The target presents a greasy groove between helices, lined with leucine, isoleucine, valine and phenylalanine, with acidic residues and a lysine along its edges. A binder must bury enough hydrophobic surface to fill the groove while meeting those charges with suitable partners. The target is a helix-turn-helix type 11 domain-containing protein from Methanosarcinales, and the binder is a minibinder of 81 residues. Every structure and every outcome below is a computed prediction, and none comes from a laboratory measurement.

Target sequence: MEFFGTKNPVLKALDFLIDNEAYDHSKSDIARGAGISRTTLYNVWNVIEGNGVVVATRDVGRARMYKLNKKNPIVKKFMELDDVISDHCAPRAENEMPITVVR

Starting binder sequence: SNPPPSPGDFFPFLKKVLDKYPDKIIYITIKLVREIKKGGTENALAIAKKLAAEIAPDDEDDAELLREITLFLLQRRLRRQ

This is the structural model for those sequences.
Amino acid sequence: MEFFGTKNPVLKALDFLIDNEAYDHSKSDIARGAGISRTTLYNVWNVIEGNGVVVATRDVGRARMYKLNKKNPIVKKFMELDDVISDHCAPRAENEMPITVVR
Amino acid sequence: SNPPPSPGDFFPFLKKVLDKYPDKIIYITIKLVREIKKGGTENALAIAKKLAAEIAPDDEDDAELLREITLFLLQRRLRRQ
């Protein structure tokens, strides 16, 4: 159902990287995880890397691995907005599930 | 094959819109989440288009990117439990 999301390949790649920020990934892993072709990712890779959205971490054989750059101002802004929205939409579970009830 | 023209302005443009409308982005996205909870998927898309155009009435490029940003954030919210 395509109306529930962006079709922009740069935003699709960012979406995957944010959801998987704990790990590094090859370009092929990013394309697969973002749901775009490798050709599509390669066409926009210079924009993604050139704006500091990812950082290279290591080489594994012939593959260079990349990770989300959480210090990047655009990345920080997206994660901040995502957090604020989650807080506004979160159920009040913390107030409704007191820890002392565990027994 | 020759890649399409680089979207070399995309990230600077994205940063500009994120800096210019942060509270509006939050407001629209929360409103969209609430519409989806009421079963209004088609209403949510119409609301995103209408509100983005109202926020940036003289800048169609800003309005389009606002719409893309809010749909991006909405998608992420709907995926989480």
């Amino acid at each position: 159902m395509e109306f529930f999301g962006t079709k922009n390949p740069v935003l699709k790649a960012l979406d995957f990287l944010i959801d998987n920020e704990a790990y590094d990934h090859s370009k092929s892993d990013i394309a697969r995880g973002a749901g775009i072709s490798r050709t599509t990712l390669y066409n926009v890779w210079n924009v993604i890397e050139g704006n500091g959205v990812v950082v290279a971490t290591r080489d594994v054989g012939r593959a260079r691995m990349y990770k989300l750059n959480k210090k990047n101002p655009i990345v920080k802004k997206f994660m901040e907005l995502d957090d604020v929205i989650s807080d506004h939409c979160a159920p009040r579970a913390e107030n409704e599930m007191p820890i002392t009830v565990v027994r | 094959s020759n890649p399409p023209p680089s979207p070399g302005d995309f990230f600077p443009f994205l940063k500009k819109v994120l800096d210019k409308y942060p509270d509006k982005i939050i407001y629209i996205t929360i409103k969209l989440v609430r519409e989806i909870k009421k079963g209004g998927t088609e209403n949510a898309l119409a609301i995103a288009k209408k509100l983005a155009a109202e926020i940036a009435p003289d800048d169609e490029d800003d309005a389009e990117l606002l719409r893309e940003i809010t749909l991006f954030l909405l998608q992420r919210r709907l995926r989480r439990q």

In the starting model, helix 1 of the binder lies along the groove. Its Phe11 meets target Val10, Val47 and Ile74, its Leu18 meets Lys77 and Phe78, and its Ile26 meets Leu81, Val84 and Ile85. Helix 3 adds Phe72, against target Leu11 and Phe78, and two arginines, Arg76 and Arg79, that pair with target acids. The loop before helix 2 reaches target Phe3 and Phe4.

Note on glutamine 75 to leucine: predicted binding stays put, and the best design so far is kept. On helix 3, Gln75 lies against target Gly5 and hydrogen-bonds to Asp15. Leu75 has no steady contact with the target. The lost hydrogen bond may matter little because binder Arg76 and Arg79 still engage Asp15.

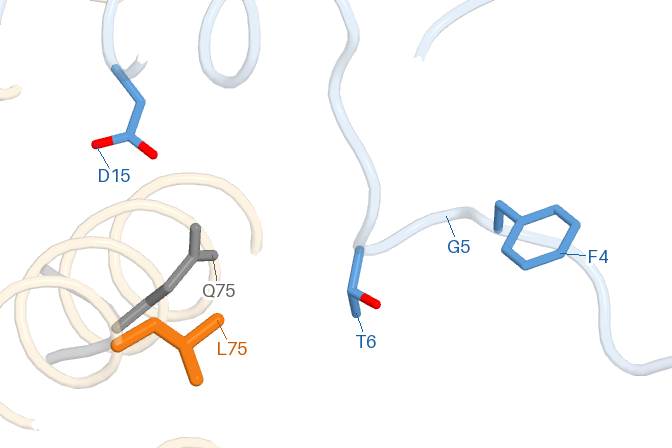
Glutamine 75 to leucine, with the old side chain in gray, the new one in orange and target residues Phe4, Gly5, Thr6 and Asp15 in blue. The close-ups each come from a single predicted structure, whose polar contacts are dashed; some don't hold up in repeat predictions, and the text doesn't count them.

It is through arginine 80 to glutamine that the binder is next modified, and its predicted affinity for the target holds steady; the best design so far is unchanged. Arg80, near the end of helix 3, makes only marginal contact with target Asp82, and Gln80 makes none that lasts. With so little interaction at the outset, there is probably little to lose.

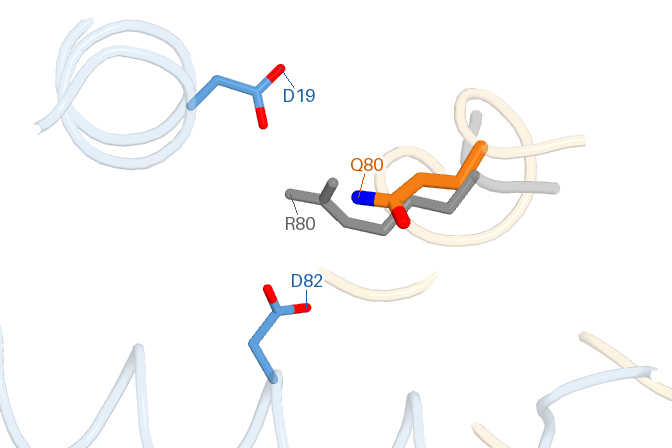
Arginine 80 to glutamine, shown with target residues Asp19 and Asp82.

Threonine 41 to tryptophan is likely a wash, by the same predictions, and is not carried forward. Thr41 sits in the loop before helix 2, against target Phe3 and Phe4. Trp41 keeps both neighbors, adds Gly5 and hydrogen-bonds to the backbone of Phe3. Elsewhere, binder Leu78 loses Phe4, but the contacts do not really explain why the larger side chain brings no gain.

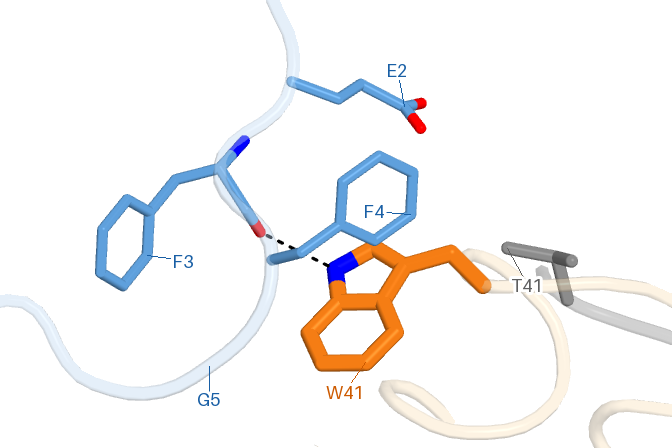
Threonine 41 to tryptophan, shown with target residues Glu2, Phe3, Phe4 and Gly5.

Note on leucine 18 to arginine: predicted binding goes down, by a large margin, so the best design so far stands. Leu18, on helix 1, nestles against target Lys77 and Phe78. Arg18 keeps Lys77 but loses Phe78. A likely reason is that the change sets one positive charge beside another and gives up hydrophobic contact.

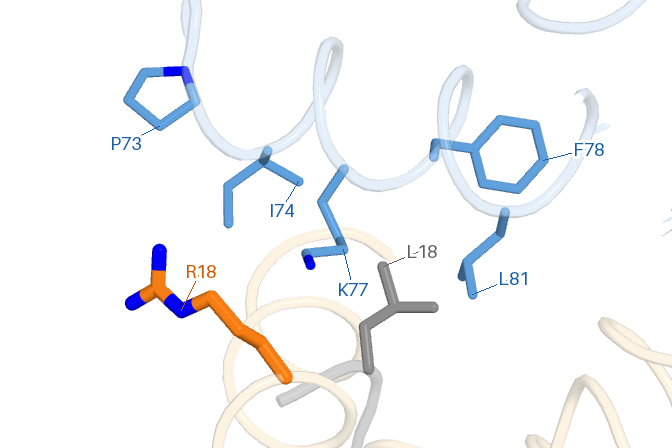
Leucine 18 to arginine, shown with target residues Pro73, Ile74, Lys77, Phe78 and Leu81.

It is through glycine 8 to isoleucine, leucine 45 to histidine and leucine 73 to arginine that the binder is modified together, and its predicted affinity falls; none of the three is kept. Ile8, on helix 1, grazes target Val47 just as Gly8 does. On helix 2, His45 loses the contact Leu45 has with Phe3. On helix 3, Leu73 packs against target Leu81, Asp82 and Ile85, whereas Arg73 forms salt bridges with Asp15 and Asp82 and lies on Phe78. The binder also shifts on the target, so the loss cannot be assigned to one change. It does show that new salt bridges need not bring a net gain.

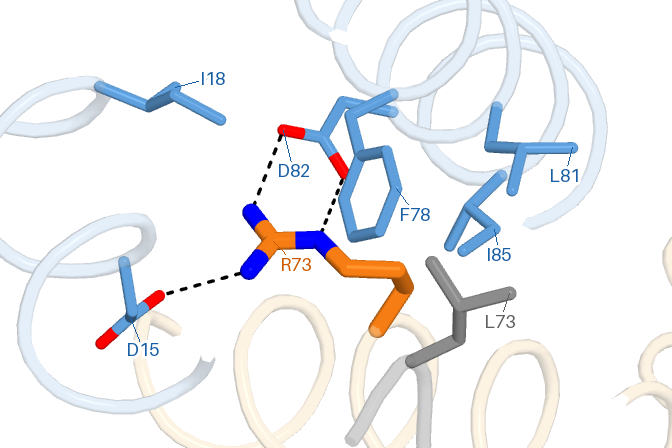
Leucine 73 to arginine, shown with target residues Asp15, Ile18, Phe78, Leu81, Asp82 and Ile85.

Threonine 41 to glutamine is likely a wash, and the best design so far remains in place. Gln41 still rests on target Phe4 but no longer on Phe3, and binder Pro7 loses Val47. This loop position, modelled with a small, a bulky aromatic and a longer polar side chain, seems tolerant, perhaps because it lies at the margin of the interface.

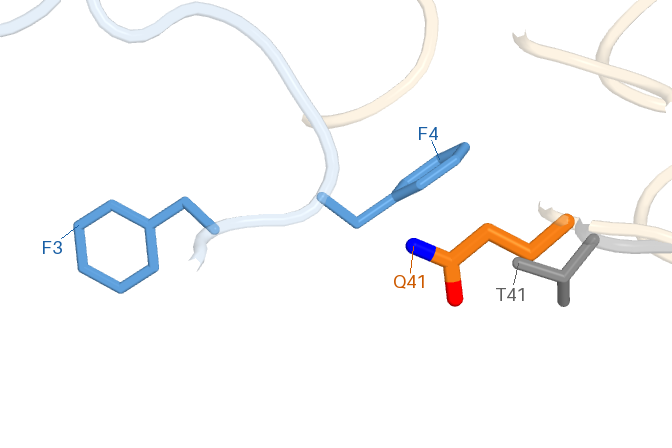
Threonine 41 to glutamine, shown with target residues Phe3 and Phe4.

Note on phenylalanine 72 to tryptophan, glutamine 75 to methionine and arginine 79 to tyrosine, all on helix 3: predicted binding goes down, and the trio is dropped. Phe72 sits on target Thr6, Leu11, Asp15 and Phe78. Trp72 gives up Thr6 but gains Leu14, Ile18 and a hydrogen bond to the backbone of Leu11. Met75 only grazes Thr6, losing the hydrogen bond to Asp15, while Tyr79 loses the salt bridges Arg79 makes with Asp15 and Asp19. The wider reach of Trp72 evidently does not make up for the rest, though the trial cannot say which change does the harm.

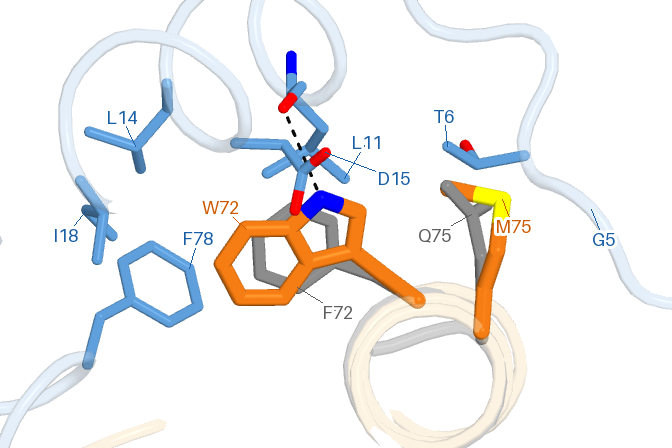
Phenylalanine 72 to tryptophan and glutamine 75 to methionine, shown with target residues Gly5, Thr6, Leu11, Leu14, Asp15, Ile18 and Phe78.

It is through leucine 18 to valine, isoleucine 26 to arginine and arginine 79 to valine that the binder is modified, and its predicted affinity falls steeply; the best design so far is retained. Val18 holds target Lys77 but not Phe78. Arg26, on helix 1, keeps Val84 and loses Leu81 and Ile85, and Val79 has no salt bridge to Asp15 or Asp19. Placing a charge at position 26, in a hydrophobic part of the groove, is a plausible contributor, but the three effects are not separated.

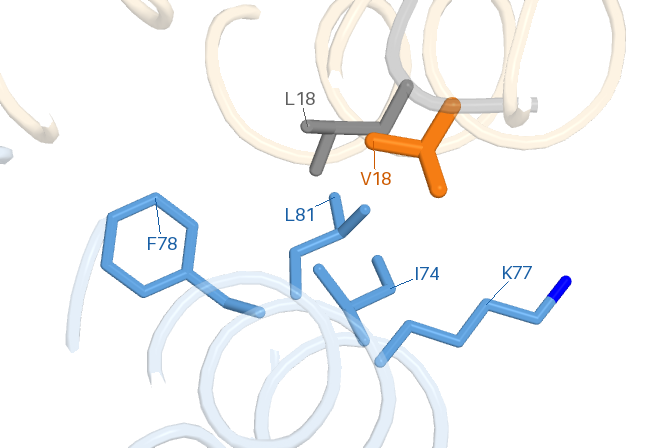
Leucine 18 to valine, shown with target residues Ile74, Lys77, Phe78 and Leu81.

Leucine 18 to asparagine is likely a setback in the predictions, and it is not adopted. Asn18 touches target Lys77 and, like Arg18 and Val18, loses Phe78. Binder Ile69 and Phe72 pick up contacts with Phe78 and Leu14 respectively, without rescuing the design. A polar side chain is probably a poor substitute for leucine against an aromatic ring.

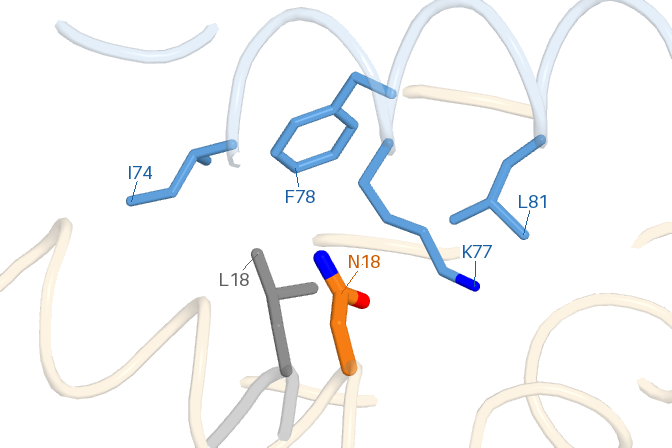
Leucine 18 to asparagine, shown with target residues Ile74, Lys77, Phe78 and Leu81.

Note on leucine 45 to arginine, glutamate 68 to leucine and arginine 79 to leucine: predicted binding stays put, and the best design so far does not change. Arg45 loses target Phe3. On helix 3, Leu68 exchanges a hydrogen bond with Thr6 for packing on Leu11, and Leu79 loses the salt bridges to Asp15 and Asp19. Gains and losses may offset one another here, so the result does not prove any single change harmless.

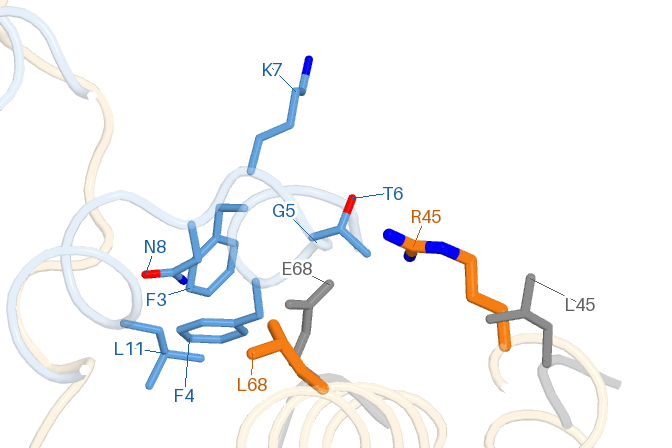
Glutamate 68 to leucine and leucine 45 to arginine, shown with target residues Phe3, Phe4, Gly5, Thr6, Lys7, Asn8 and Leu11.

It is through proline 3 to alanine that the binder is modified, and its predicted affinity holds steady, leaving the best design so far as it was. This residue lies in the loop ahead of helix 1 and has no steady contact with the target before or after the change. The result is consistent with a position outside the interface.

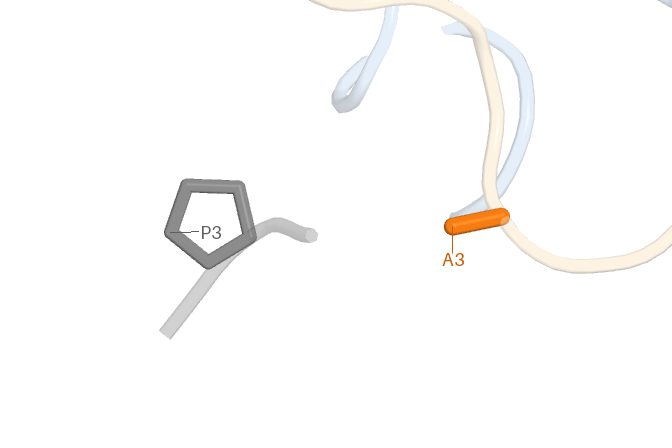
Proline 3 to alanine, with the old binder laid onto the new pose and no target residue close enough to be drawn.

Leucine 18 to phenylalanine, isoleucine 30 to threonine and arginine 76 to tryptophan are together likely a setback, and they are set aside. Phe18 keeps target Lys77 and Phe78 and adds Ile74 and Leu81. Thr30, on helix 1, has only fleeting contact where Ile30 packs on His88. Trp76 stays on Ile18 and Asp82 but loses the salt bridges Arg76 makes with Asp15, Asp19 and Asp82. Losing a positive charge among three acids is a plausible cause, though not an isolated one.

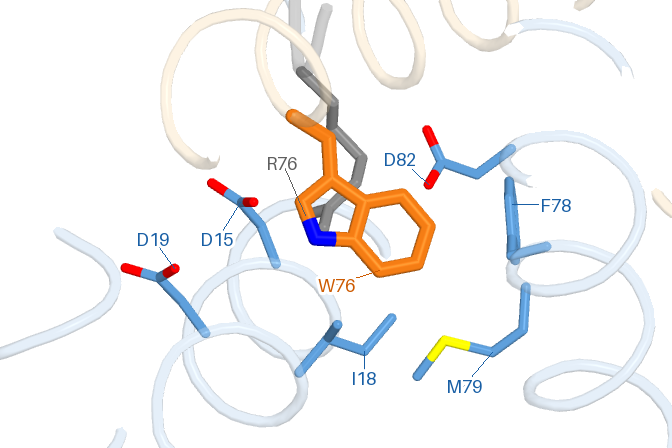
Arginine 76 to tryptophan, shown with target residues Asp15, Ile18, Asp19, Phe78, Met79 and Asp82.

Note on aspartate 19 to asparagine, on helix 1 of the binder: predicted binding goes up, and this becomes the best design so far. Neither Asp19 nor Asn19 of the binder has a steady contact with the target. Elsewhere, binder Phe10 gains Val47 and Glu68 gains a hydrogen bond to the backbone of Lys7, while Leu18 trades Lys77 for Ile74. The change removes a negative charge, but the contacts do not show why that should help.

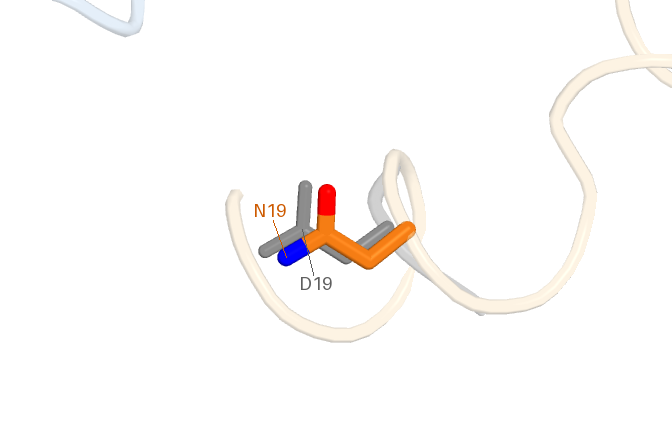
Aspartate 19 to asparagine, with no target residue close enough to be drawn.

It is through proline 7 to asparagine, leucine 45 to glutamate and arginine 77 to glutamine that this new best is modified, and its predicted affinity rises; all three are carried forward. Asn7 only brushes target Val47, on which Pro7 packs. Glu45 forms a salt bridge with Lys7, where Leu45 has no steady contact. On helix 3, Arg77 packs on Ile85 and Cys89; Gln77 keeps Ile85, releases Cys89, and gains Ser86 and hydrogen bonds to Asp82. Opposite charges at Glu45 and Lys7 offer one sensible reason, but credit belongs to the group.

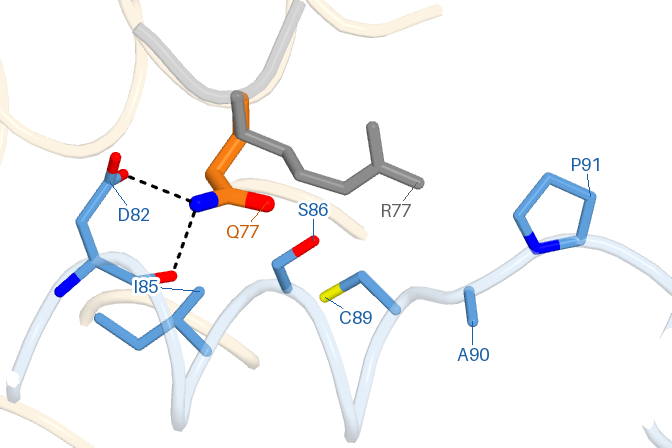
Arginine 77 to glutamine, shown with target residues Asp82, Ile85, Ser86, Cys89, Ala90 and Pro91.

Glutamate 42 to lysine, alanine 44 to valine and phenylalanine 72 to methionine are together likely an improvement, and the trio enters the best design so far. Lys42, in the loop, has no steady target contact, and neither does Glu42. On helix 2, Val44 packs on target Phe4 where Ala44 packs on Phe3. Met72 keeps all the neighbors Phe72 has: Thr6, Leu11, Leu14, Asp15 and Phe78. Binder Leu14 also gains Leu11 and Ile74. Methionine evidently can fill this hydrophobic site without an aromatic ring, but the gain cannot be pinned on it alone.

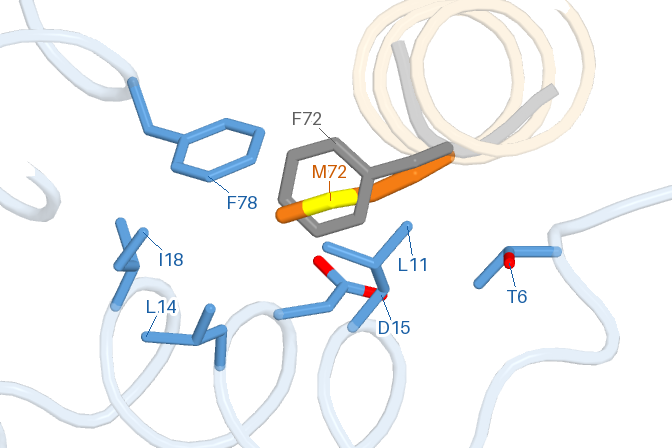
Phenylalanine 72 to methionine, shown with target residues Thr6, Leu11, Leu14, Asp15, Ile18 and Phe78.

Note on leucine 18 to phenylalanine, arginine 79 to glutamine and arginine 80 to leucine: predicted binding goes down, and sharply, so the best design so far is kept. Phe18 again adds target Ile74 and Leu81. Gln79 loses the salt bridges to Asp15 and Asp19, and Leu80 loses one to Asp82 along with a hydrogen bond to Ser86. Removing two positive charges that face acids probably weighs more than the added packing, although the trial does not separate them.

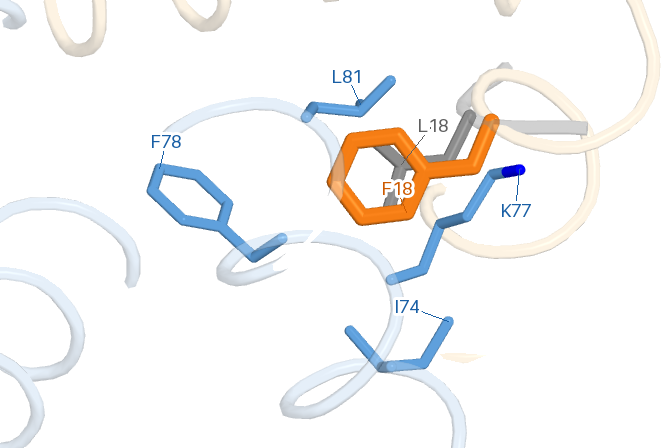
Leucine 18 to phenylalanine, shown with target residues Ile74, Lys77, Phe78 and Leu81.

The best design overall is therefore the one carrying Asn19, Asn7, Glu45, Gln77, Lys42, Val44 and Met72, and it is predicted to bind far better than the starting design.

Final binder sequence: SNPPPSNGDFFPFLKKVLNKYPDKIIYITIKLVREIKKGGTKNVEAIAKKLAAEIAPDDEDDAELLREITLMLLQRQLRRQ

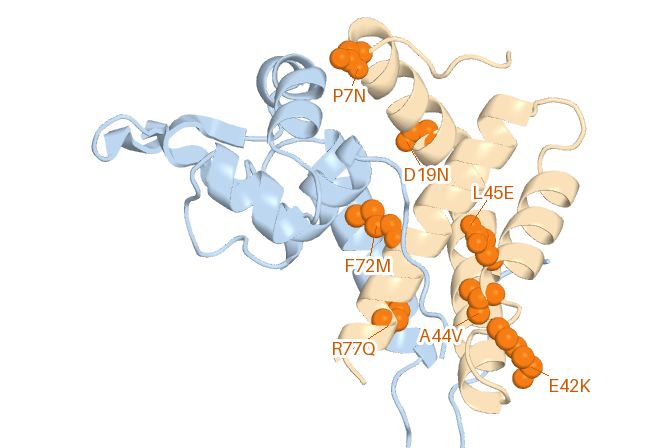
The whole final complex, with the target in pale blue, the binder in pale orange and the side chains that differ from the start as orange spheres.

For this target, the predictions favor a hydrophobic helix 1 set into the groove. Leucine is the safest choice at position 18, against Lys77 and Phe78: arginine and asparagine each lower predicted binding on their own, and valine and phenylalanine appear only in groups that do worse. Phe11, Leu14, Ile26 and Ile30 continue the hydrophobic face, and the groups that put arginine at 26 or threonine at 30 both lose ground. On helix 3, position 72 suits a hydrophobic side chain, with methionine found in a group that improves, and Leu73 is better not exchanged for arginine, as far as one mixed trial can tell.

Around this core, the predictions favor positive charge facing target Asp15, Asp19 and Asp82. Arg76 is the central partner, supported by Arg79 and, in the final model, Arg80. The evidence for Arg79 is mixed, since one group without it holds steady, and Arg80 appears dispensable in the starting design. Gln77 adds hydrogen bonds to Asp82 and Ser86. Glu45 can pair with Lys7, although in the final model it rests on Phe4 instead. Asparagine at 19 helps by itself, for reasons the contacts leave open, while position 41 accepts quite different side chains. The main things to avoid are polar or charged groups at position 18 and, more tentatively, charge elsewhere in the hydrophobic groove or the loss of several arginines that face the acids.